# Mutating a helical minibinder against a DUF1905 domain

A methionine in a loop, flanked by an arginine and a lysine, marked the binding site on the target, a bacterial DUF1905 domain-containing protein. The binder was a 91-residue miniprotein. Every structure and every effect on binding reported here came from computation rather than experiment.

Target sequence: MTSQKIKFQAKLLKNPDMDASYIEIPFDVEALFGKKRVLVDVLIDGFSYHGQLVRMKTECHILGVRREIRKSINKTYGDTVNIELKERIK

Starting binder sequence: DRELEEEAREALESVEGLYREVEELNRRRKEPDPEIARKLEEIKRGIDEVRRILRAKRHFISALILLLPLWFAAMALIDKAEERLEEEAAQ

This is the structural model for those sequences.
């Protein structure tokens, strides 16, 4: 078993039509993980949560950042966050 | 195309998971929020339409086009449901 922890910075984005918050994943998720949808353990500015990396004809995978998380890290749309991802094997 | 089909099915799994999260959040309220319930029904109808498209084994791009707004709608609804629970707890 080899779990790779990946670190990067991303900007919190807001979908203008749906008022939903997410980040764009700055690397080729399918190439790295071999999957189109990846369950992950996320550390965002030190706060831990379970997320999913998904793509739906988007250029890159996206990761949702729900309100509970944004409140916990005291950040909002336009702010930069520090991300650590590790695939969650289940 | 097998790649498009797989992408659509995995995206559907994600949307269905978010749908279930909203259901759970709304169920945890003392009284389920009828606006959230109504929007959940709208999302469910979209999920059912995607399932119908996928059963036909063609038009996978159409499924992906429907799934993107459904994903964002479900994420936005999670945010609303969390806000409603927070408001309820503050009473």
């Amino acid at each position: 078993m080899t779990s790779q922890k990946i670190k990067f910075q991303a900007k919190l984005l807001k979908n203008p039509d749906m008022d939903a918050s997410y980040i764009e994943i700055p690397f080729d998720v399918e190439a790295l993980f071999g999957k189109k949808r990846v369950l992950v353990d996320v550390l965002i500015d030190g706060f831990s949560y379970h997320g999913q990396l998904v793509r739906m004809k988007t250029e890159c995978h996206i990761l949702g950042v729900r309100r509970e998380i944004r409140k916990s890290i005291n950040k909002t749309y336009g702010d930069t966050v520090n991300i650590e991802l590790k695939e969650r094997i289940k | 195309d097998r790649e498009l089909e797989e992408e659509a099915r995995e995206a559907l799994e994600s949307v269905e998971g978010l749908y279930r999260e909203v259901e759970e959040l709304n169920r945890r309220r003392k009284e389920p929020d009828p606006e959230i319930a109504r929007k959940l029904e709208e999302i469910k109808r979209g999920i059912d339409e995607v399932r119908r498209i996928l059963r036909a084994k063609r038009h996978f791009i159409s499924a992906l086009i429907l799934l993107l707004p459904l994903w964002f709608a479900a994420m936005a609804l999670i945010d609303k449901a969390e806000e409603r629970l927070e408001e309820e707890a503050a009473q």

Binder helix 1 ran past target Lys36, Arg37 and Met56, while helix 3 crossed the target's strands toward Arg66 and Arg67. Each candidate was compared with the parent sequence, the best design up to that point. Mutated residues always belong to the binder, and their contact partners to the target.

## 1. Leu25 and Phe72

Leucine 25, which had no steady contact, was changed to valine, and phenylalanine 72, which rested on target Asn15, Met18 and Tyr22, to methionine. Predicted binding was greatly weakened. Val25 made no steady contact either, while Met72 exchanged Tyr22 for Ala20. The lost aromatic packing may have mattered, although valine also suits helices less well than leucine.

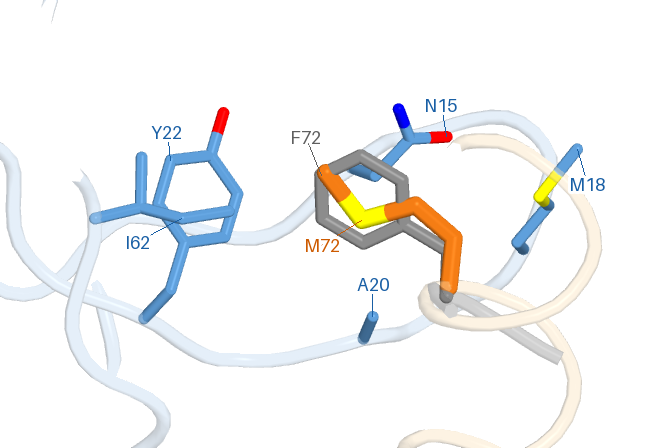
Phenylalanine 72 to methionine near target Asn15, Met18 and Tyr22, with the old side chain gray, the new one orange and target residues blue. Here and below, any dashes link polar atoms that lie close in one sampled model; the text follows the consensus of the predictions, so the two can differ.

## 2. Glu13 and Leu64

This candidate changed glutamate 13, lying against target Arg37, to glutamine, and leucine 64, against Met56 and Lys57, to phenylalanine. In silico, it looked like a downgrade. Gln13 hydrogen-bonded to Arg37 and Phe64 kept the leucine's partners, but binder Glu10 lost its backbone hydrogen bond with Arg37. Added bulk or lost charge could have been responsible.

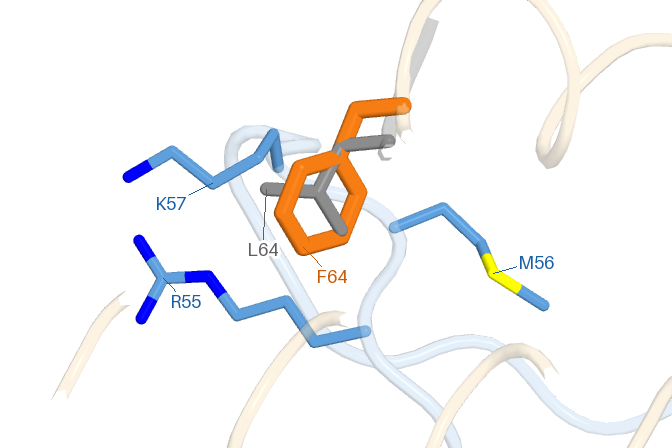
Leucine 64 to phenylalanine beside target Met56 and Lys57.

## 3. Met75 and Glu82

Methionine 75 to glutamate was paired with glutamate 82 to arginine. The methionine had covered target Gly64 and Arg66, and the glutamate had formed a salt bridge with Arg66 and a hydrogen bond to the Glu68 backbone. Modelled binding proved far inferior, and the candidate could not be placed reliably. Burying an acid and bringing arginine up to Arg66 were both plausible causes.

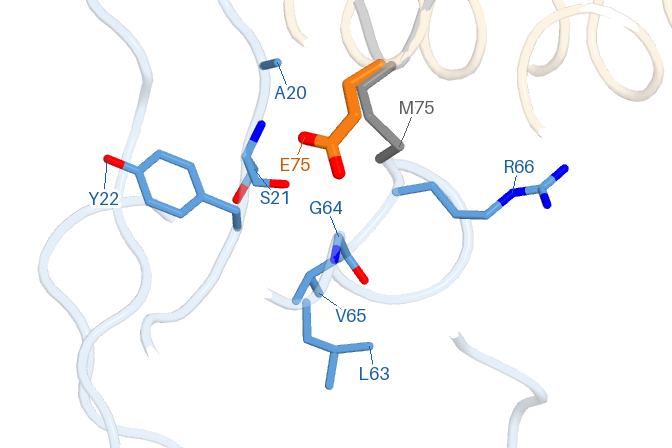
Methionine 75 to glutamate, overlaid on the earlier pose near target Gly64 and Arg66.

## 4. Glu3 and Glu10

Glutamate 3 was changed to isoleucine and glutamate 10 to leucine; they had formed salt bridges with target Lys36 and Arg37, respectively. Recognition was predicted to deteriorate sharply. Ile3 only grazed Lys36, and Leu10 lay against Arg37, which paired with binder Glu13 instead. Removing two acids together probably left helix 1 poorly matched to this basic loop.

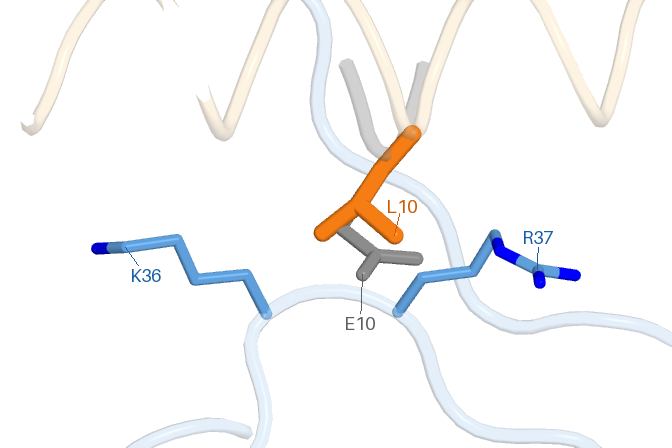
Glutamate 10 to leucine beside target Lys36 and Arg37.

## 5. Ile61 and Asp79

The mutations were isoleucine 61 to arginine and aspartate 79 to glutamate. The isoleucine had touched target Lys57, while the aspartate had engaged Arg70 and the Arg67 backbone. Their introduction greatly weakened computed binding. Glu79 kept the Arg70 salt bridge but moved its hydrogen bond to the Ser21 backbone. Arg61 sat close to Lys57, suggesting charge repulsion as one cause.

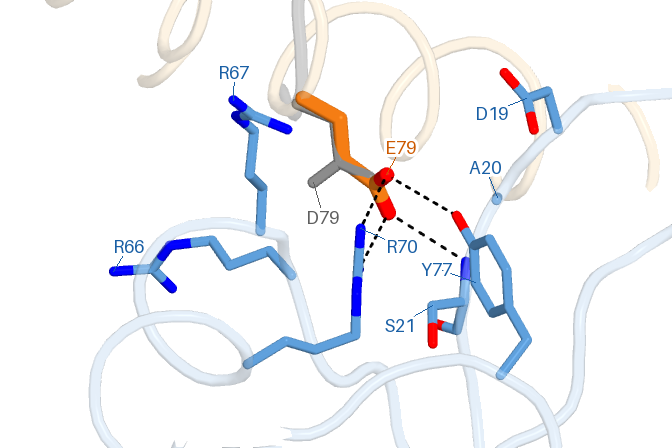
Aspartate 79 to glutamate among target Ser21, Arg66, Arg67 and Arg70.

## 6. Ser14 and Gly17

Serine 14, hydrogen-bonded to target Gln52, was changed to alanine, and glycine 17, without a steady partner, to aspartate. The model indicated an upgrade, and this candidate became the parent sequence. Ala14 nestled against Val54 while Asp17 took over the bond to Gln52. The pair apparently added nonpolar contact without sacrificing the polar one, and replacing glycine may also have steadied the helix.

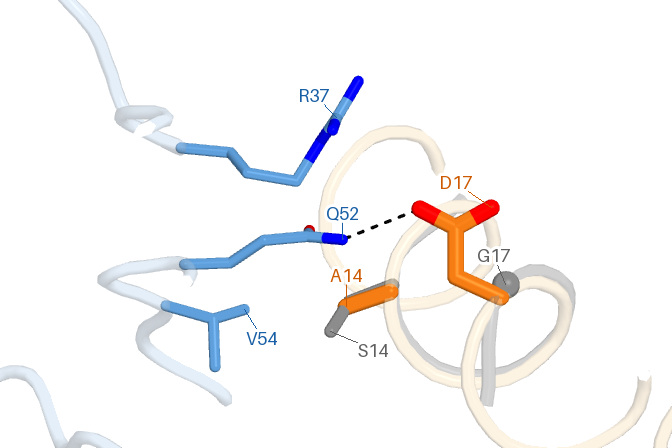
Serine 14 to alanine and glycine 17 to aspartate near target Arg37, Gln52 and Val54.

## 7. Glu10 and Asn26

Glutamate 10, engaged with target Lys36 and Arg37, was changed to alanine, and asparagine 26, outside the interface, to glutamine. Predicted binding was indistinguishable from that of the parent sequence, which was retained. Ala10 touched only Lys36, and Gln26 remained uninvolved. Binder Glu13 and Asp17 formed salt bridges with Arg37, probably compensating for the missing acid.

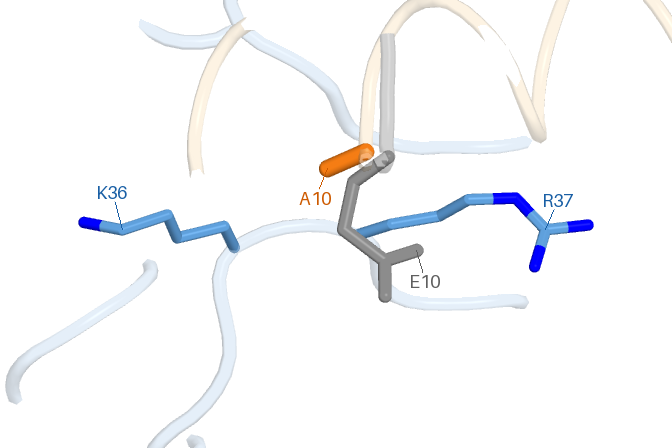
Glutamate 10 to alanine beside target Lys36 and Arg37.

## 8. Leu68 and Glu83

Leucine 68 to lysine was combined with glutamate 83 to lysine. The leucine had contacted target Met56 and Thr58, and the glutamate Arg67. Recognition was expected to continue essentially unaltered, so neither mutation was kept. Lys68 still lay against Met56, perhaps because its hydrocarbon stem could stand in for leucine. Lys83 merely brushed target Glu68.

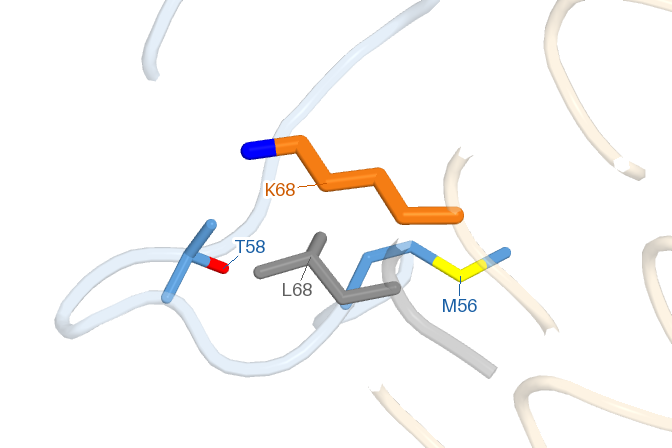
Leucine 68 to lysine near target Met56 and Thr58.

## 9. Leu25 and Met75

Leucine 25, now just within reach of target Arg66, was changed to isoleucine, and methionine 75, over Gly64 and Arg66, to phenylalanine. Computed binding was left much the same, and the parent sequence stood. Ile25 had no steady partner, while Phe75 additionally reached Ala20 and Val65. Binder Trp71 lost contact with Tyr22, possibly offsetting the ring's wider coverage.

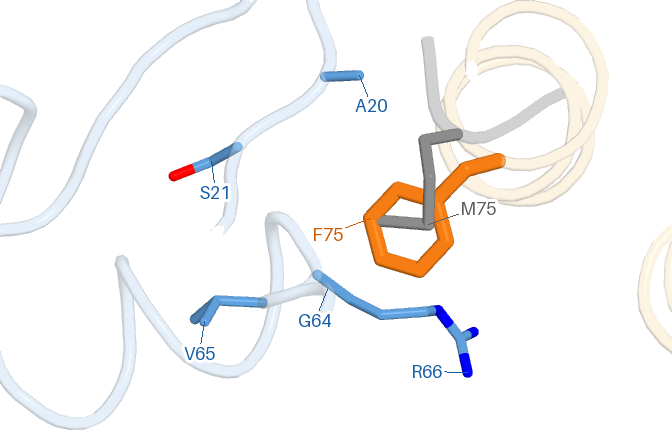
Methionine 75 to phenylalanine near target Ala20, Gly64, Val65 and Arg66.

## 10. Ala14 and Leu64

This candidate carried alanine 14 to tyrosine and leucine 64 to tryptophan, at positions that had faced target Val54 and the Met56–Lys57 loop, respectively. In silico, it was a major downgrade. Tyr14 met Gln52, Trp64 now lay against Arg37, and binder Glu7 lost Arg55. The large rings probably did not fit and displaced the binder.

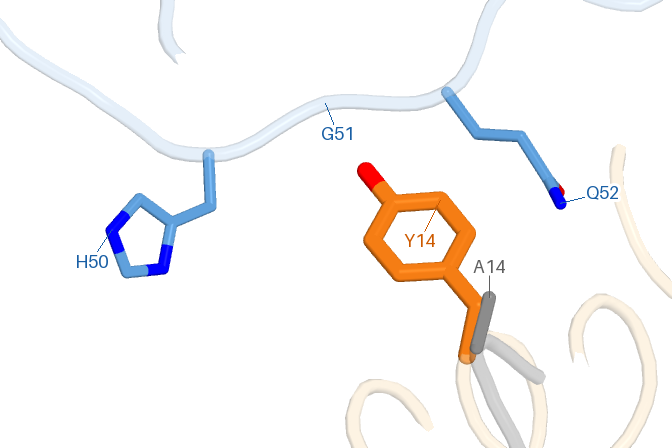
Alanine 14 to tyrosine near target His50, Gly51 and Gln52, with the old binder overlaid on the new pose.

## 11. Glu10 and Leu68

Glutamate 10, salt-bridged to target Arg37, was changed to arginine, and leucine 68, on Met56 and Thr58, to isoleucine. Against the parent sequence, predicted binding was far inferior. Arg10 lay against Lys36 and Arg37, Ile68 exchanged Thr58 for Lys57, and binder Glu7 lost Arg55 and Lys57. Since alanine had been tolerated at position 10, added positive charge was a likelier problem than the missing acid, though isoleucine may have contributed.

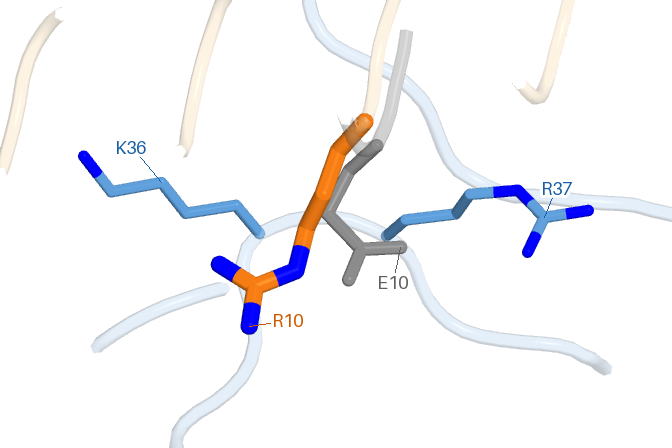
Glutamate 10 to arginine beside target Lys36 and Arg37.

## 12. Ala11 and Phe72

Alanine 11, against target Met56, was changed to tyrosine, and phenylalanine 72, on Asn15, Met18 and Tyr22, to glutamate. Modelled recognition deteriorated severely, and no trustworthy binding arrangement emerged. Tyrosine may have crowded Met56, while glutamate would have brought charge onto a largely nonpolar patch.

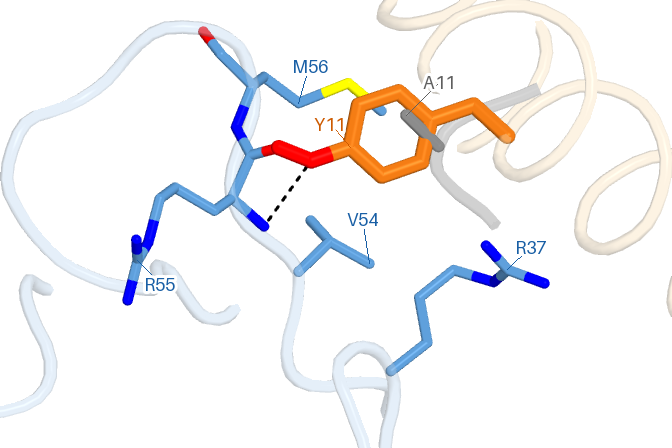
Alanine 11 to tyrosine near target Val54, Arg55 and Met56.

## 13. Leu68 and Phe72

Leucine 68 to methionine accompanied phenylalanine 72 to serine, altering the residues that met target Met56 and Thr58, and Asn15, Met18 and Tyr22, respectively. Predicted binding was weakened. Met68 kept only Met56; Ser72 hydrogen-bonded to Asn15 and touched Met18 but not Tyr22. Every candidate lacking Phe72 had fared worse, suggesting a role for the ring, although none changed it alone.

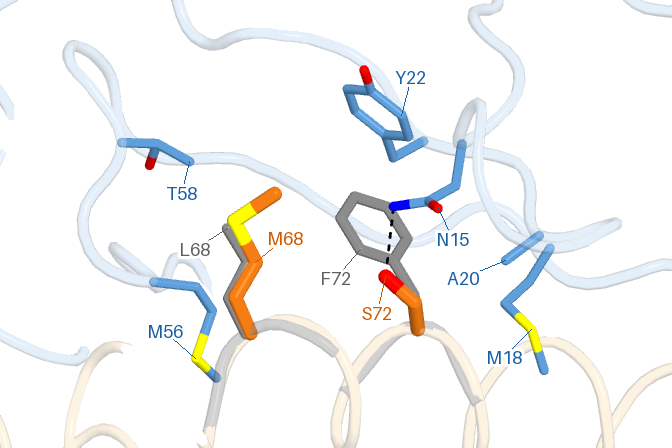
Phenylalanine 72 to serine and leucine 68 to methionine near target Asn15, Met18, Tyr22 and Met56.

## 14. Glu7 and Ala73

Glutamate 7 was changed to lysine and alanine 73 to serine. The glutamate had paired with target Arg55 and hydrogen-bonded to the Lys57 backbone; the alanine had touched Met18. The computation indicated a steep downgrade and yielded no dependable pose. Charge reversal beside Arg55 seemed the likelier cause, though it was not tested separately.

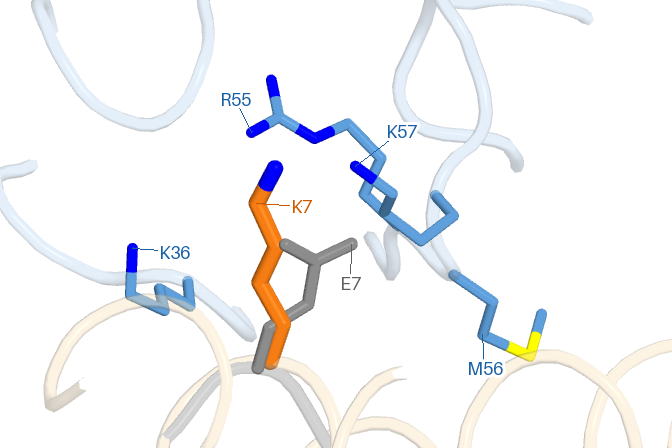
Glutamate 7 to lysine, overlaid on the earlier pose near target Lys36, Arg55 and Lys57.

## 15. Trp71 and Met75

Tryptophan 71, spanning target Tyr22, Val54, Met56, Ile62 and Gly64, was changed to tyrosine, and methionine 75, on Gly64 and Arg66, to tryptophan. Computed binding was far inferior to that of the parent sequence. Trp75 kept the methionine's partners, but Tyr71 reached only Val54 and Met56. The smaller ring probably covered the central surface incompletely, and Trp75 may have been oversized.

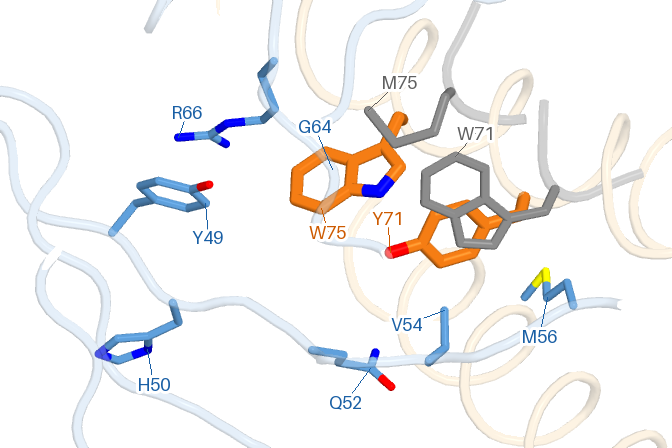
Tryptophan 71 to tyrosine and methionine 75 to tryptophan near target Val54, Met56, Gly64 and Arg66.

## 16. Leu4 and Glu86

Leucine 4, touching target Lys57, was changed to arginine, and glutamate 86, salt-bridged to Arg67 and Lys71, to aspartate. Recognition was predicted to deteriorate. Neither new residue held a steady contact. Aspartate was perhaps too short to reach the basic pair, and arginine was an unpromising neighbour for Lys57.

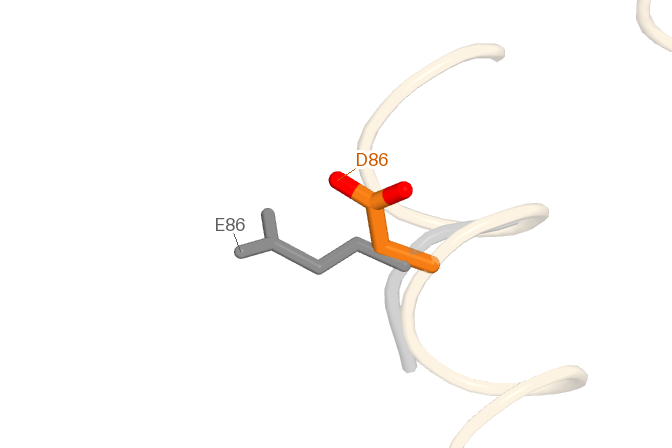
Glutamate 86 to aspartate, with the old binder overlaid on the new pose and no target residue close enough to draw.

## 17. Glu24 and Pro69

Glutamate 24, which lacked a steady partner, was changed to serine, and proline 69, which grazed target Met18, to valine. Predicted binding improved, and this candidate became the parent sequence. Both positions remained as peripheral as before, although binder Glu21 gained packing against Arg66 and Glu82 against Arg67. Direct contacts did not explain the gain; removing proline may have regularized helix 3.

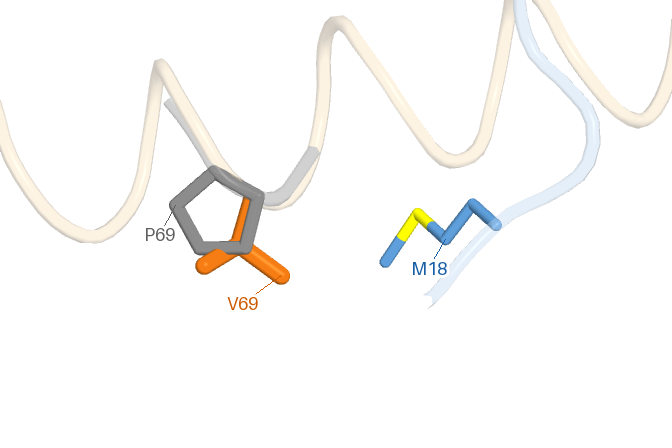
Proline 69 to valine near target Met18.

## 18. Leu64 and Glu83

Leucine 64, on target Met56 and Lys57, was changed to isoleucine, and glutamate 83, on Arg67, to lysine. In silico, the result was a wash, and the parent sequence was retained. Both residues kept their partners, though binder Leu67 lost Met56. Isoleucine presumably matched leucine in size, and position 83 seemed indifferent to charge.

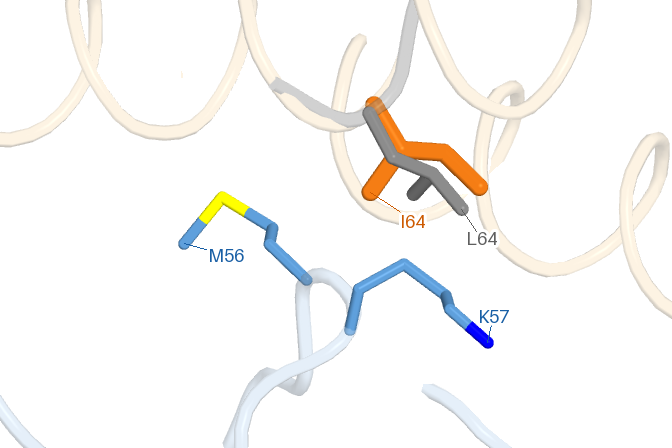
Leucine 64 to isoleucine beside target Met56 and Lys57.

## The resulting design and what the predictions favored

Candidate 17 was the best overall, with a confidently modelled interface and far better predicted binding than the starting binder. It combined serine 14 to alanine, glycine 17 to aspartate, glutamate 24 to serine and proline 69 to valine.

Final binder sequence: DRELEEEAREALEAVEDLYREVESLNRRRKEPDPEIARKLEEIKRGIDEVRRILRAKRHFISALILLLVLWFAAMALIDKAEERLEEEAAQ

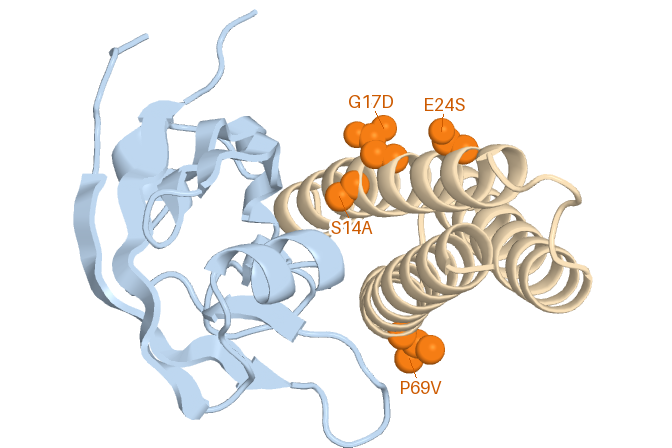
The final complex, with the target pale blue, the binder pale orange and the side chains that differ from the start as orange spheres.

Because mutations came in pairs, individual preferences remained inferences. The predictions favored a nonpolar centre: binder Trp71 across the target's strands, Phe72 on target Met18 and Tyr22, and methionine or phenylalanine at 75 over target Gly64. Around target Val54 and Met56, they favored alanine at binder positions 11 and 14, leucine or isoleucine at 64, and leucine at 68, where lysine was also tolerated.

At the rim, they favored binder acids facing target bases: Glu3 at Lys36, Glu7 at Arg55, Glu82 at Arg66, Asp79 at Arg70, and Glu86 at Arg67 and Lys71. Binder Asp17 served target Gln52, while Glu10 and Glu83 appeared replaceable. The favored design also lacked the original glycine at 17 and proline at 69 within its helices.

The predictions argued against large rings at binder positions 11, 14 and 64, acids at 72 and 75, and positive charge at 4, 7, 10, 61 and 82.